Side-chain replacements in a nanobody against a TfoX N-terminal domain protein

The target is a TfoX N-terminal domain-containing protein from Bacillaceae: MEGTIERFESLRTELINHYEATKGSIFGHKGLKVQGKVFVFYNEPNIVVKLKSDDVVRALKLNGAKNFDPMGGKPMREWVEIPYGDHQQWFEYSLKGMAYVKSLLKK

The starting nanobody, numbered sequentially like the target: QVQLQESGGGLVQAGGSLRLSCTASGRTSSINMMGWFRQAPGKEREFVATVELDVGYTDYADSVKGRFTISRDNAKNTVYLQMNSLKPEDTAVYYCAARALRDIVLRKFEIYWGQGTQVTVSS

Modelled complex:
């Protein structure tokens, strides 16, 4: 309705205020970082989240979800677009993405 | 408007190396990704490698992982493709591509392409 962007901004505010997220961008899109790395961004009217492989499989079962393909020709295997129709899942998947990206920064 | 100029192609023996360069000009501040695609005779153009220009995220086709490395020099608006352990199957015209924001209000992105540079790998 109003506010696919509004719902993303609400998610962003929650993750910044109550979790470790900060503002960021990637692929020319506004998003959120954890420890300097982007884990979620907004691609109107969807979010796009970086997920580990088993979470990718689960997320792709959501209606309308697909891998992000910014250049055409190779969908990005770890980046899943989750449409507004699944917006109730956005927070959960954003937390999964944040945890995954944090795990990649550890040795 | 974004213009791309590739260089560095040529003839090389199998097992050899080449480094491709692609320099962007025009509205370069609007570019958010650059990459390489290739097209062999009789085949469709295929993805090779990309780099996201703000954070540095990279991605590669499975067929080139471990052999090819994409890198960037943002000060020169240039991306490089280091191609090692070349095989005859890598023979193709290599095209530079750039993804740029064309319309900030509509959030529309476009892909711009170079003219291509020939890479030939002999056995």
């Amino acid at each position: 309705m109003e506010g696919t962007i509004e719902r993303f901004e609400s998610l962003r505010t929650e993750l910044i205020n109550h979790y470790e997220a900060t503002k960021g961008s990637i692929f020319g899109h506004k998003g959120l970082k954890v420890q300097g790395k982007v884990f979620v961004f907004y691609n109107e009217p969807n979010i796009v989240v970086k997920l580990k492989s088993d979470d990718v499989v689960r997320a792709l079962k959501l209606n309308g979800a697909k891998n992000f393909d910014p250049m055409g020709g190779k969908p990005m295997r770890e980046w899943v677009e989750i449409p507004y129709g699944d917006h109730q899942q956005w927070f959960e998947y954003s937390l999964k993405g944040m945890a995954y990206v944090k795990s990649l920064l550890k040795k | 408007q974004v213009q791309l100029q590739e260089s560095g192609g040529g003839l090389v023996q199998a097992g050899g190396s080449l480094r491709l360069s692609c320099t962007a000009s025009g509205r370069t501040s609007s570019i958010n990704m650059m990459g390489w695609f290739r097209q062999a005779p009789g085949k469709e153009r295929e993805f090779v490698a990309t780099v996201e220009l703000d954070v540095g995220y990279t991605d590669y086709a499975d067929s080139v992982k471990g052999r090819f490395t994409i890198s960037r020099d943002n000060a020169k608006n240039t991306v490089y493709l280091q191609m090692n352990s070349l095989k005859p199957e890598d023979t193709a015209v290599y095209y530079c591509a750039a993804r740029a924001l064309r319309d900030i209000v509509l959030r529309k992105f476009e892909i711009y392409w170079g003219q291509g540079t020939q890479v030939t790998v002999s056995s």

All structures and outcomes here are computed predictions, with no experimental check.

The thing to know about p.Tyr57Arg + p.Ala98Ile is that it is predicted to weaken the interaction greatly. In the starting design, the first incumbent, Tyr57 of CDR2 rests against target Phe27 and Met76, while Ala98 of CDR3 only grazes target Met71. The mutant has no reliable pose, so either the lost ring or the added bulk could be responsible.

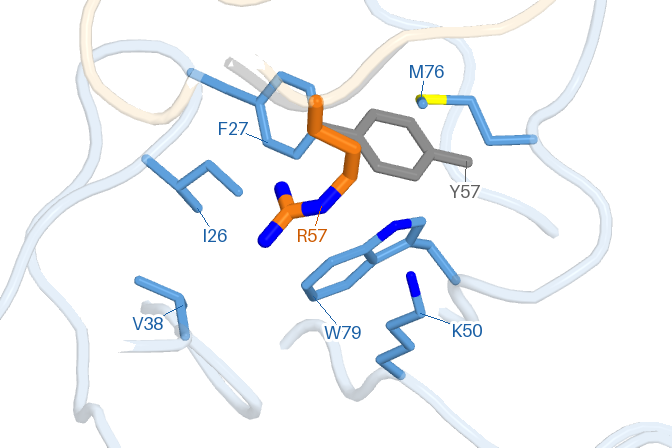
Replacement p.Tyr57Arg overlaid on the earlier pose near target Phe27, Lys50 and Met76, with the old side chain gray, the new one orange and target residues blue. Dashes in these pictures mark polar contacts in a single prediction; only those that persist from model to model count as bonds in the text.

Between the incumbent and p.Asn32Val + p.Tyr57Asp, the better predicted binder is the incumbent. Asn32 in CDR1 normally lies against target Phe27 and Gly28, so both replacements alter neighbours of Phe27. The complex cannot be modelled with confidence, and neither change can be singled out.

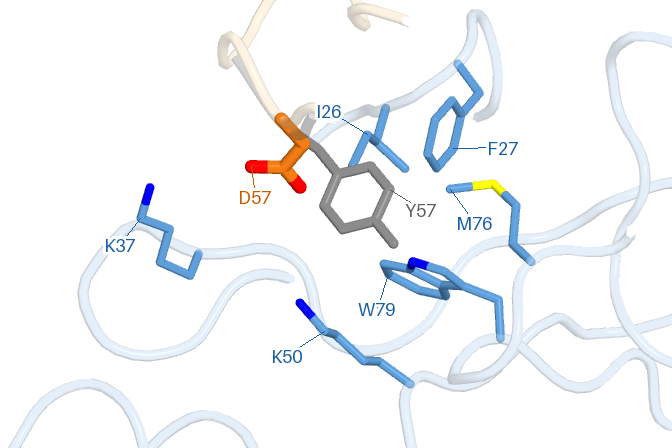
Replacement p.Tyr57Asp near target Phe27, Lys37, Lys50 and Met76.

The p.Ile111Met replacement is neutral for predicted affinity. This CDR3 position touches target Met71 before and after, suggesting that a branched or an unbranched hydrophobic side chain will serve. The incumbent stays.

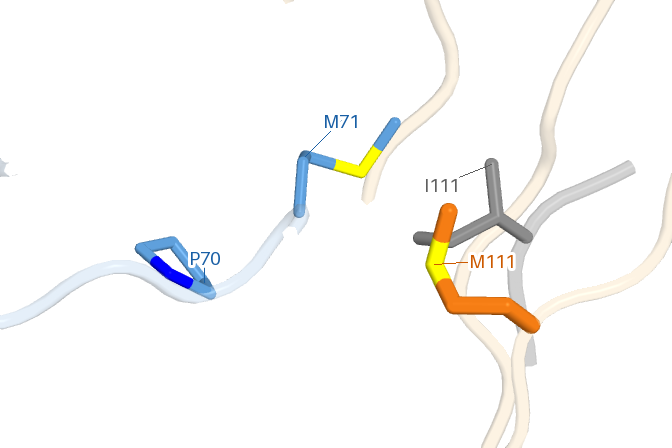
Replacement p.Ile111Met beside target Pro70 and Met71.

With p.Glu52Ile, the modelled interaction is about as strong as before. Glu52 in CDR2 contacts target Ile26 and Phe27 and hydrogen bonds to the Phe27 backbone, whereas isoleucine keeps only the nonpolar Phe27 contact. Binder Asn32 picks up a bond to that backbone, while binder Met33 loses Phe27 and Tyr57 loses both Phe27 and Met76. The rearrangement brings no net gain and is not kept.

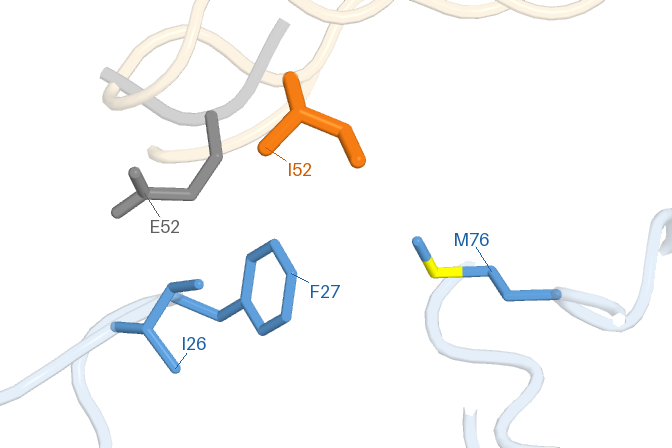
Replacement p.Glu52Ile beside target Ile26, Phe27 and Met76.

Of the incumbent and p.Glu52Gln, the incumbent is expected to bind better. Glutamine has nearly the shape of glutamate and could in principle still bond to the target's Phe27 backbone, yet no dependable pose emerges. Lost charge alone is a poor explanation, since isoleucine is tolerated.

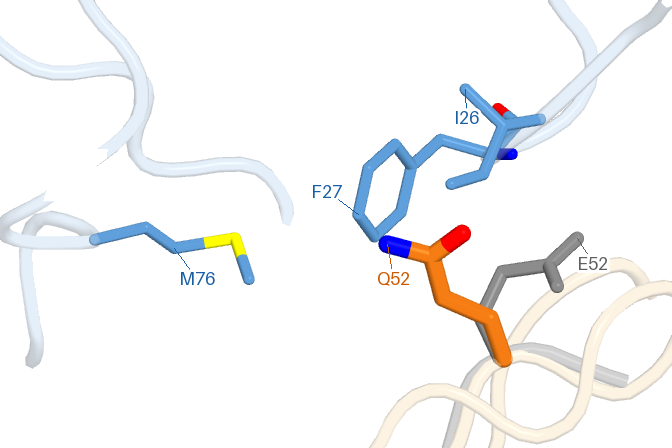
Replacement p.Glu52Gln overlaid on the earlier pose near target Ile26, Phe27 and Met76.

The p.Val55Asp replacement enhances predicted affinity. Valine at this CDR2 position touches only target Ile26. Aspartate keeps that contact and reaches the strand carrying target Lys37 and Val38, forming a salt bridge with Lys37, a hydrogen bond from its own backbone to Lys37, and another bond to the Val38 backbone. Binder Tyr57 also gains target Lys50 and Trp79. The new polar anchor apparently outweighs the loss of links from binder Asp59 and Tyr60 to target Lys74, and from binder Arg99 to target His29. This mutant becomes the incumbent.

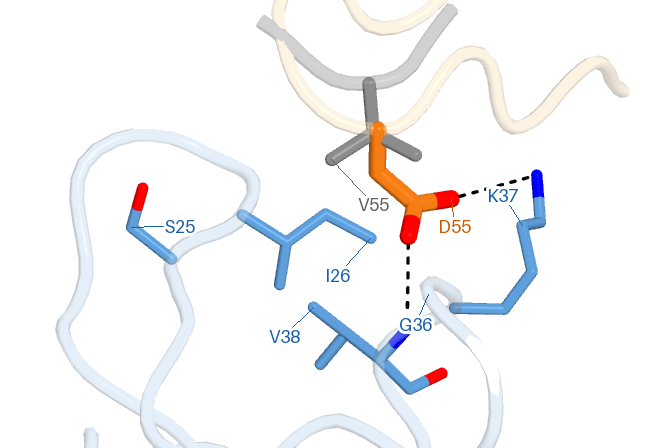
Replacement p.Val55Asp beside target Ile26, Lys37 and Val38.

What p.Tyr57Glu does is weaken the predicted interaction severely. The tyrosine now sits among target Phe27, Lys50, Met76 and Trp79, and with glutamate the model finds no convincing placement. This particular incumbent may depend on the ring's broad surface.

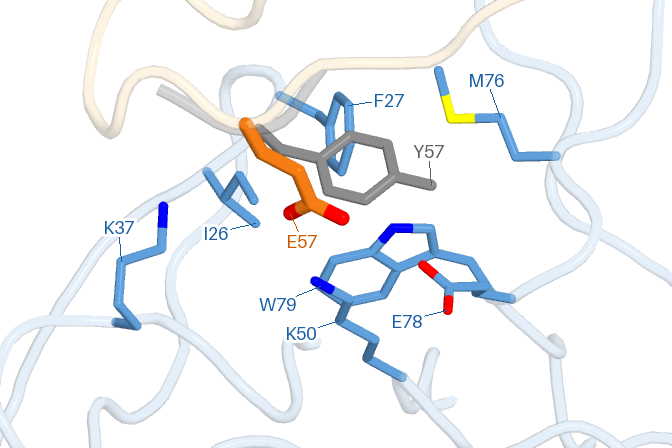
Replacement p.Tyr57Glu overlaid on the earlier pose near target Phe27, Lys50, Met76 and Trp79.

Set p.Glu52Asp + p.Ile111Val against the incumbent, and the better predicted binder is the mutant. Both side chains shrink by one carbon and keep their partners: Asp52 holds target Ile26, Phe27 and the backbone hydrogen bond, and Val111 still meets target Met71. Binder Tyr57 adds target Ile26, and binder Asp59 regains its salt bridge with target Lys74. The shorter pair may allow a closer fit, though the credit cannot be divided. Both are carried forward.

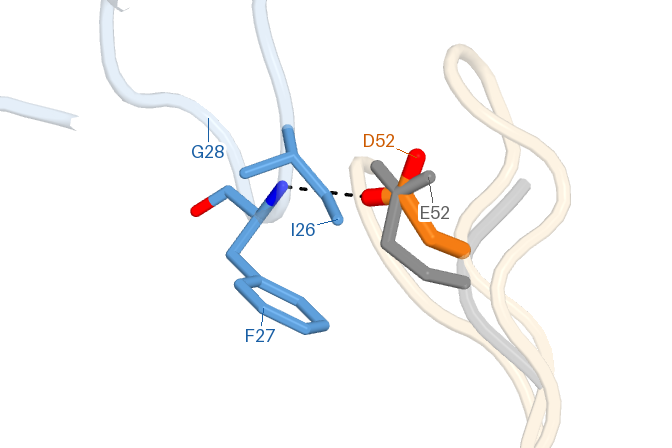
Replacement p.Glu52Asp beside target Ile26, Phe27 and Gly28.

The p.Asp55Phe replacement sharply reduces predicted affinity. Phenylalanine retains target Ile26 but gives up every link to Lys37 and Val38. Binder Asp52 also loses Ile26 and its backbone bond, and binder Asp54 trades its hydrogen bond with target Ser25 for one to the Phe27 backbone. A few new contacts around target Gly73 and Lys74 do not compensate, which supports the idea that position 55 needs its carboxylate.

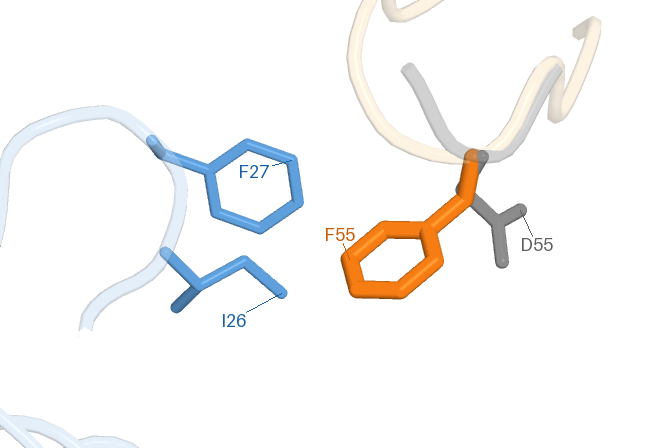
Replacement p.Asp55Phe near target Ile26 and Phe27, with the old binder overlaid on the new pose.

The point about p.Met33Leu is that it strengthens the modelled interaction. Both side chains at this CDR1 position nestle against target Phe27, Pro70 and Met71, so the contacts do not explain the gain. Leucine is less flexible and may cost less to fix in place on this hydrophobic patch. It joins the incumbent.

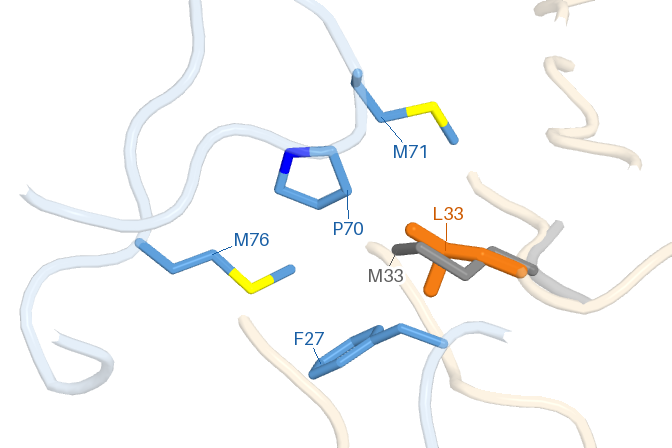
Replacement p.Met33Leu beside target Phe27, Pro70 and Met71.

Between the incumbent and p.Leu106Lys, neither is the better predicted binder. This CDR3 position makes no lasting target contact as leucine or lysine, which probably explains the indifference. Neighbouring Arg107 gains a hydrogen bond to the target's Gly28 backbone without evident benefit, and Leu106 stays.

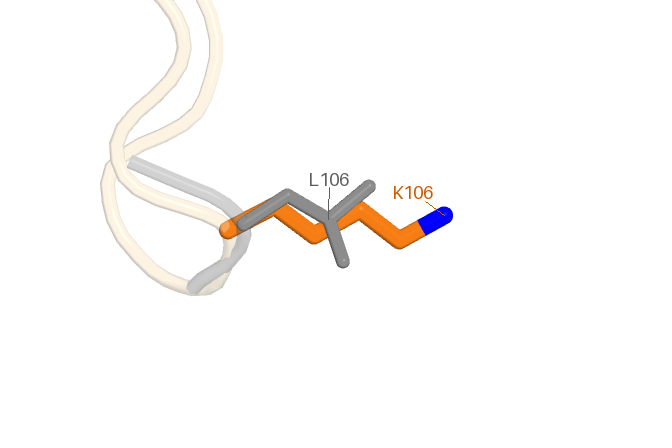
Replacement p.Leu106Lys, with no target residue close enough to draw.

The p.Asp52Thr replacement lowers predicted affinity. Threonine still touches target Ile26 and Phe27 but drops the backbone hydrogen bond. Binder Asp54 leaves target Ser25 to bond with the Phe27 and Gly28 backbone, while binder Asp55 fits less closely against target Lys37 and Tyr57 loses target Met76. Since isoleucine shed the same bond harmlessly in an earlier design, the cost may lie in this wider disturbance of CDR2.

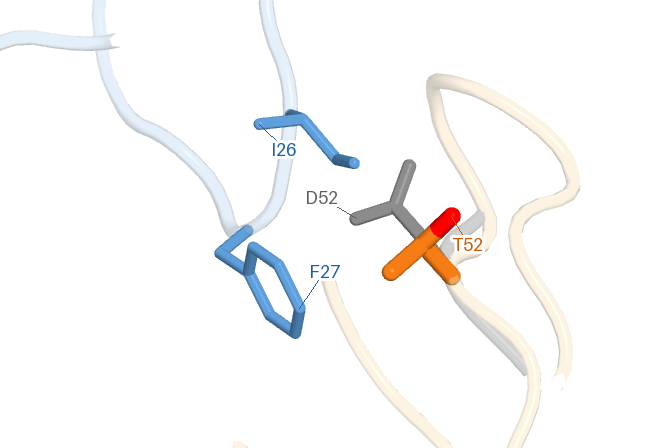
Replacement p.Asp52Thr beside target Ile26 and Phe27.

Made on the present incumbent, p.Tyr57Glu leaves the predicted interaction essentially unchanged. Glutamate keeps the tyrosine's contacts with target Ile26, Phe27 and Trp79, including a hydrogen bond to Trp79. It loses Met76 but forms salt bridges with target Lys37 and Lys50, apparently an even trade. The same replacement was very costly before Asp52, Val111 and Leu33 arrived, so tolerance here seems to depend on the rest of the interface. Tyr57 is retained.

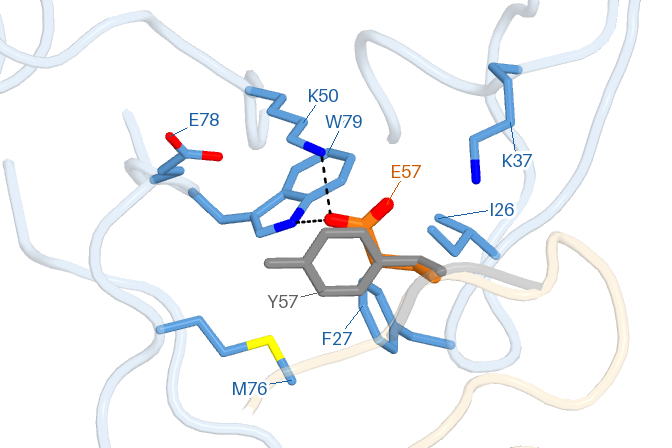
Replacement p.Tyr57Glu among target Phe27, Lys37, Lys50 and Trp79.

Of the incumbent and p.Asp54Val, the stronger computed binder is the incumbent. Asp54 in CDR2 hydrogen bonds to target Ser25, whereas valine has no polar group to offer and only brushes it. A new contact between binder Ala97 and target Met71 does not appear to repay that loss.

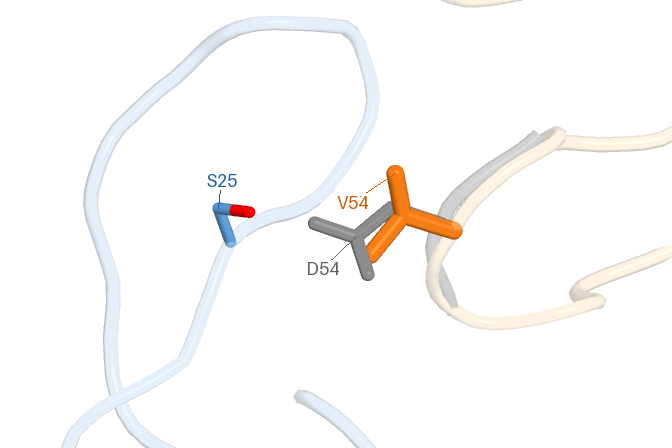
Replacement p.Asp54Val beside target Ser25.

The combination p.Tyr57Glu + p.Leu106Lys is neutral for predicted affinity. Glu57 again exchanges target Met76 for salt bridges with Lys37 and Lys50. Lys106 stays clear of the target, and binder Arg107 again bonds to the Gly28 backbone. The two remain as neutral together as apart, and neither is adopted.

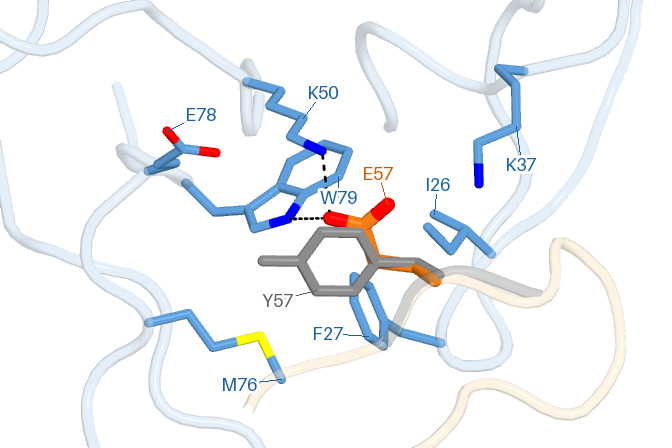
Replacement p.Tyr57Glu near target Ile26, Lys37, Lys50 and Trp79.

As for p.Thr50Ser, it leaves the modelled interaction about where it was. Thr50 in CDR2 only skims target Met71 and Met76 in this incumbent, and serine skims Met76 alone. The missing methyl group presumably contributes little, and the incumbent stands.

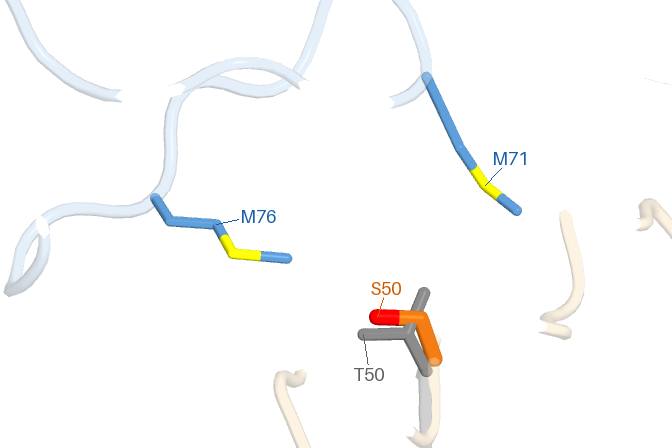
Replacement p.Thr50Ser near target Met71 and Met76.

Between the incumbent and p.Asn32Tyr, the one expected to bind better is the incumbent. Tyrosine meets the same target residues as asparagine, Phe27 and Gly28, so the contacts leave the decline unexplained. A large ring may simply be awkward against this loop.

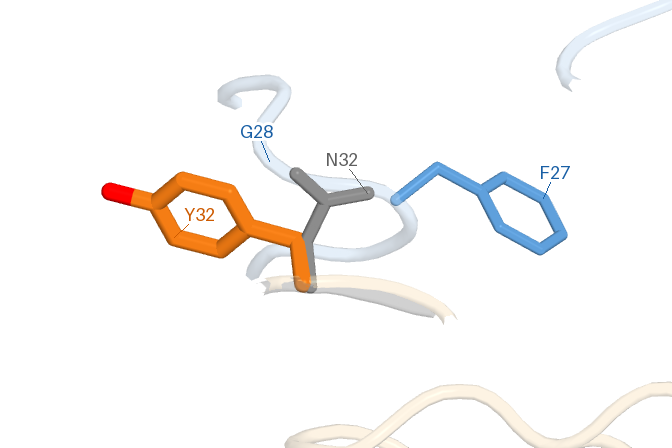
Replacement p.Asn32Tyr beside target Phe27 and Gly28.

The p.Arg99Met replacement greatly reduces predicted affinity. Arg99 in CDR3 lies along target Pro70 and Met71 and hydrogen bonds to the backbone of both Phe27 and Pro70, tying two target loops to the binder. Methionine could mimic the nonpolar stem but not those bonds, which is probably why the mutant has no trustworthy pose.

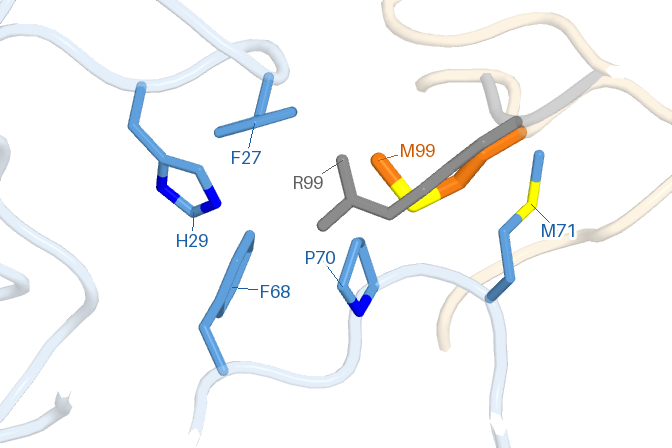
Replacement p.Arg99Met overlaid on the earlier pose near target Phe27, His29, Pro70 and Met71.

The best design overall is p.Met33Leu + p.Glu52Asp + p.Val55Asp + p.Ile111Val, with a confidently modelled interface and far better predicted binding than the start: QVQLQESGGGLVQAGGSLRLSCTASGRTSSINLMGWFRQAPGKEREFVATVDLDDGYTDYADSVKGRFTISRDNAKNTVYLQMNSLKPEDTAVYYCAARALRDIVLRKFEVYWGQGTQVTVSS

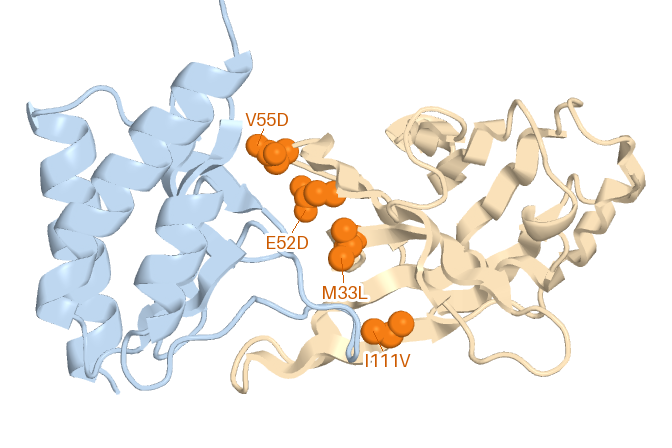
The final complex, with the target pale blue, the binder pale orange and side chains that differ from the start as orange spheres.

The predictions favor a binder that covers the target's Phe27, Pro70 and Met71 patch with modest hydrophobic side chains, Leu33 and Val111, while Arg99 bonds to the backbone alongside. In CDR2 they favor short acids: Asp52 at the Phe27 backbone, Asp54 at Ser25 and especially Asp55 at Lys37 and Val38. Tyrosine is the dependable choice at binder position 57, with glutamate matching it only in the refined design. Binder Asp59 and Asp62 pair with target Lys74 and Arg77, though neither is tested, and positions 50 and 106 accept the replacements tried.

The predictions argue against nonpolar side chains at binder positions 54, 55 and 99, glutamine or threonine at 52, and a bulky ring at 32.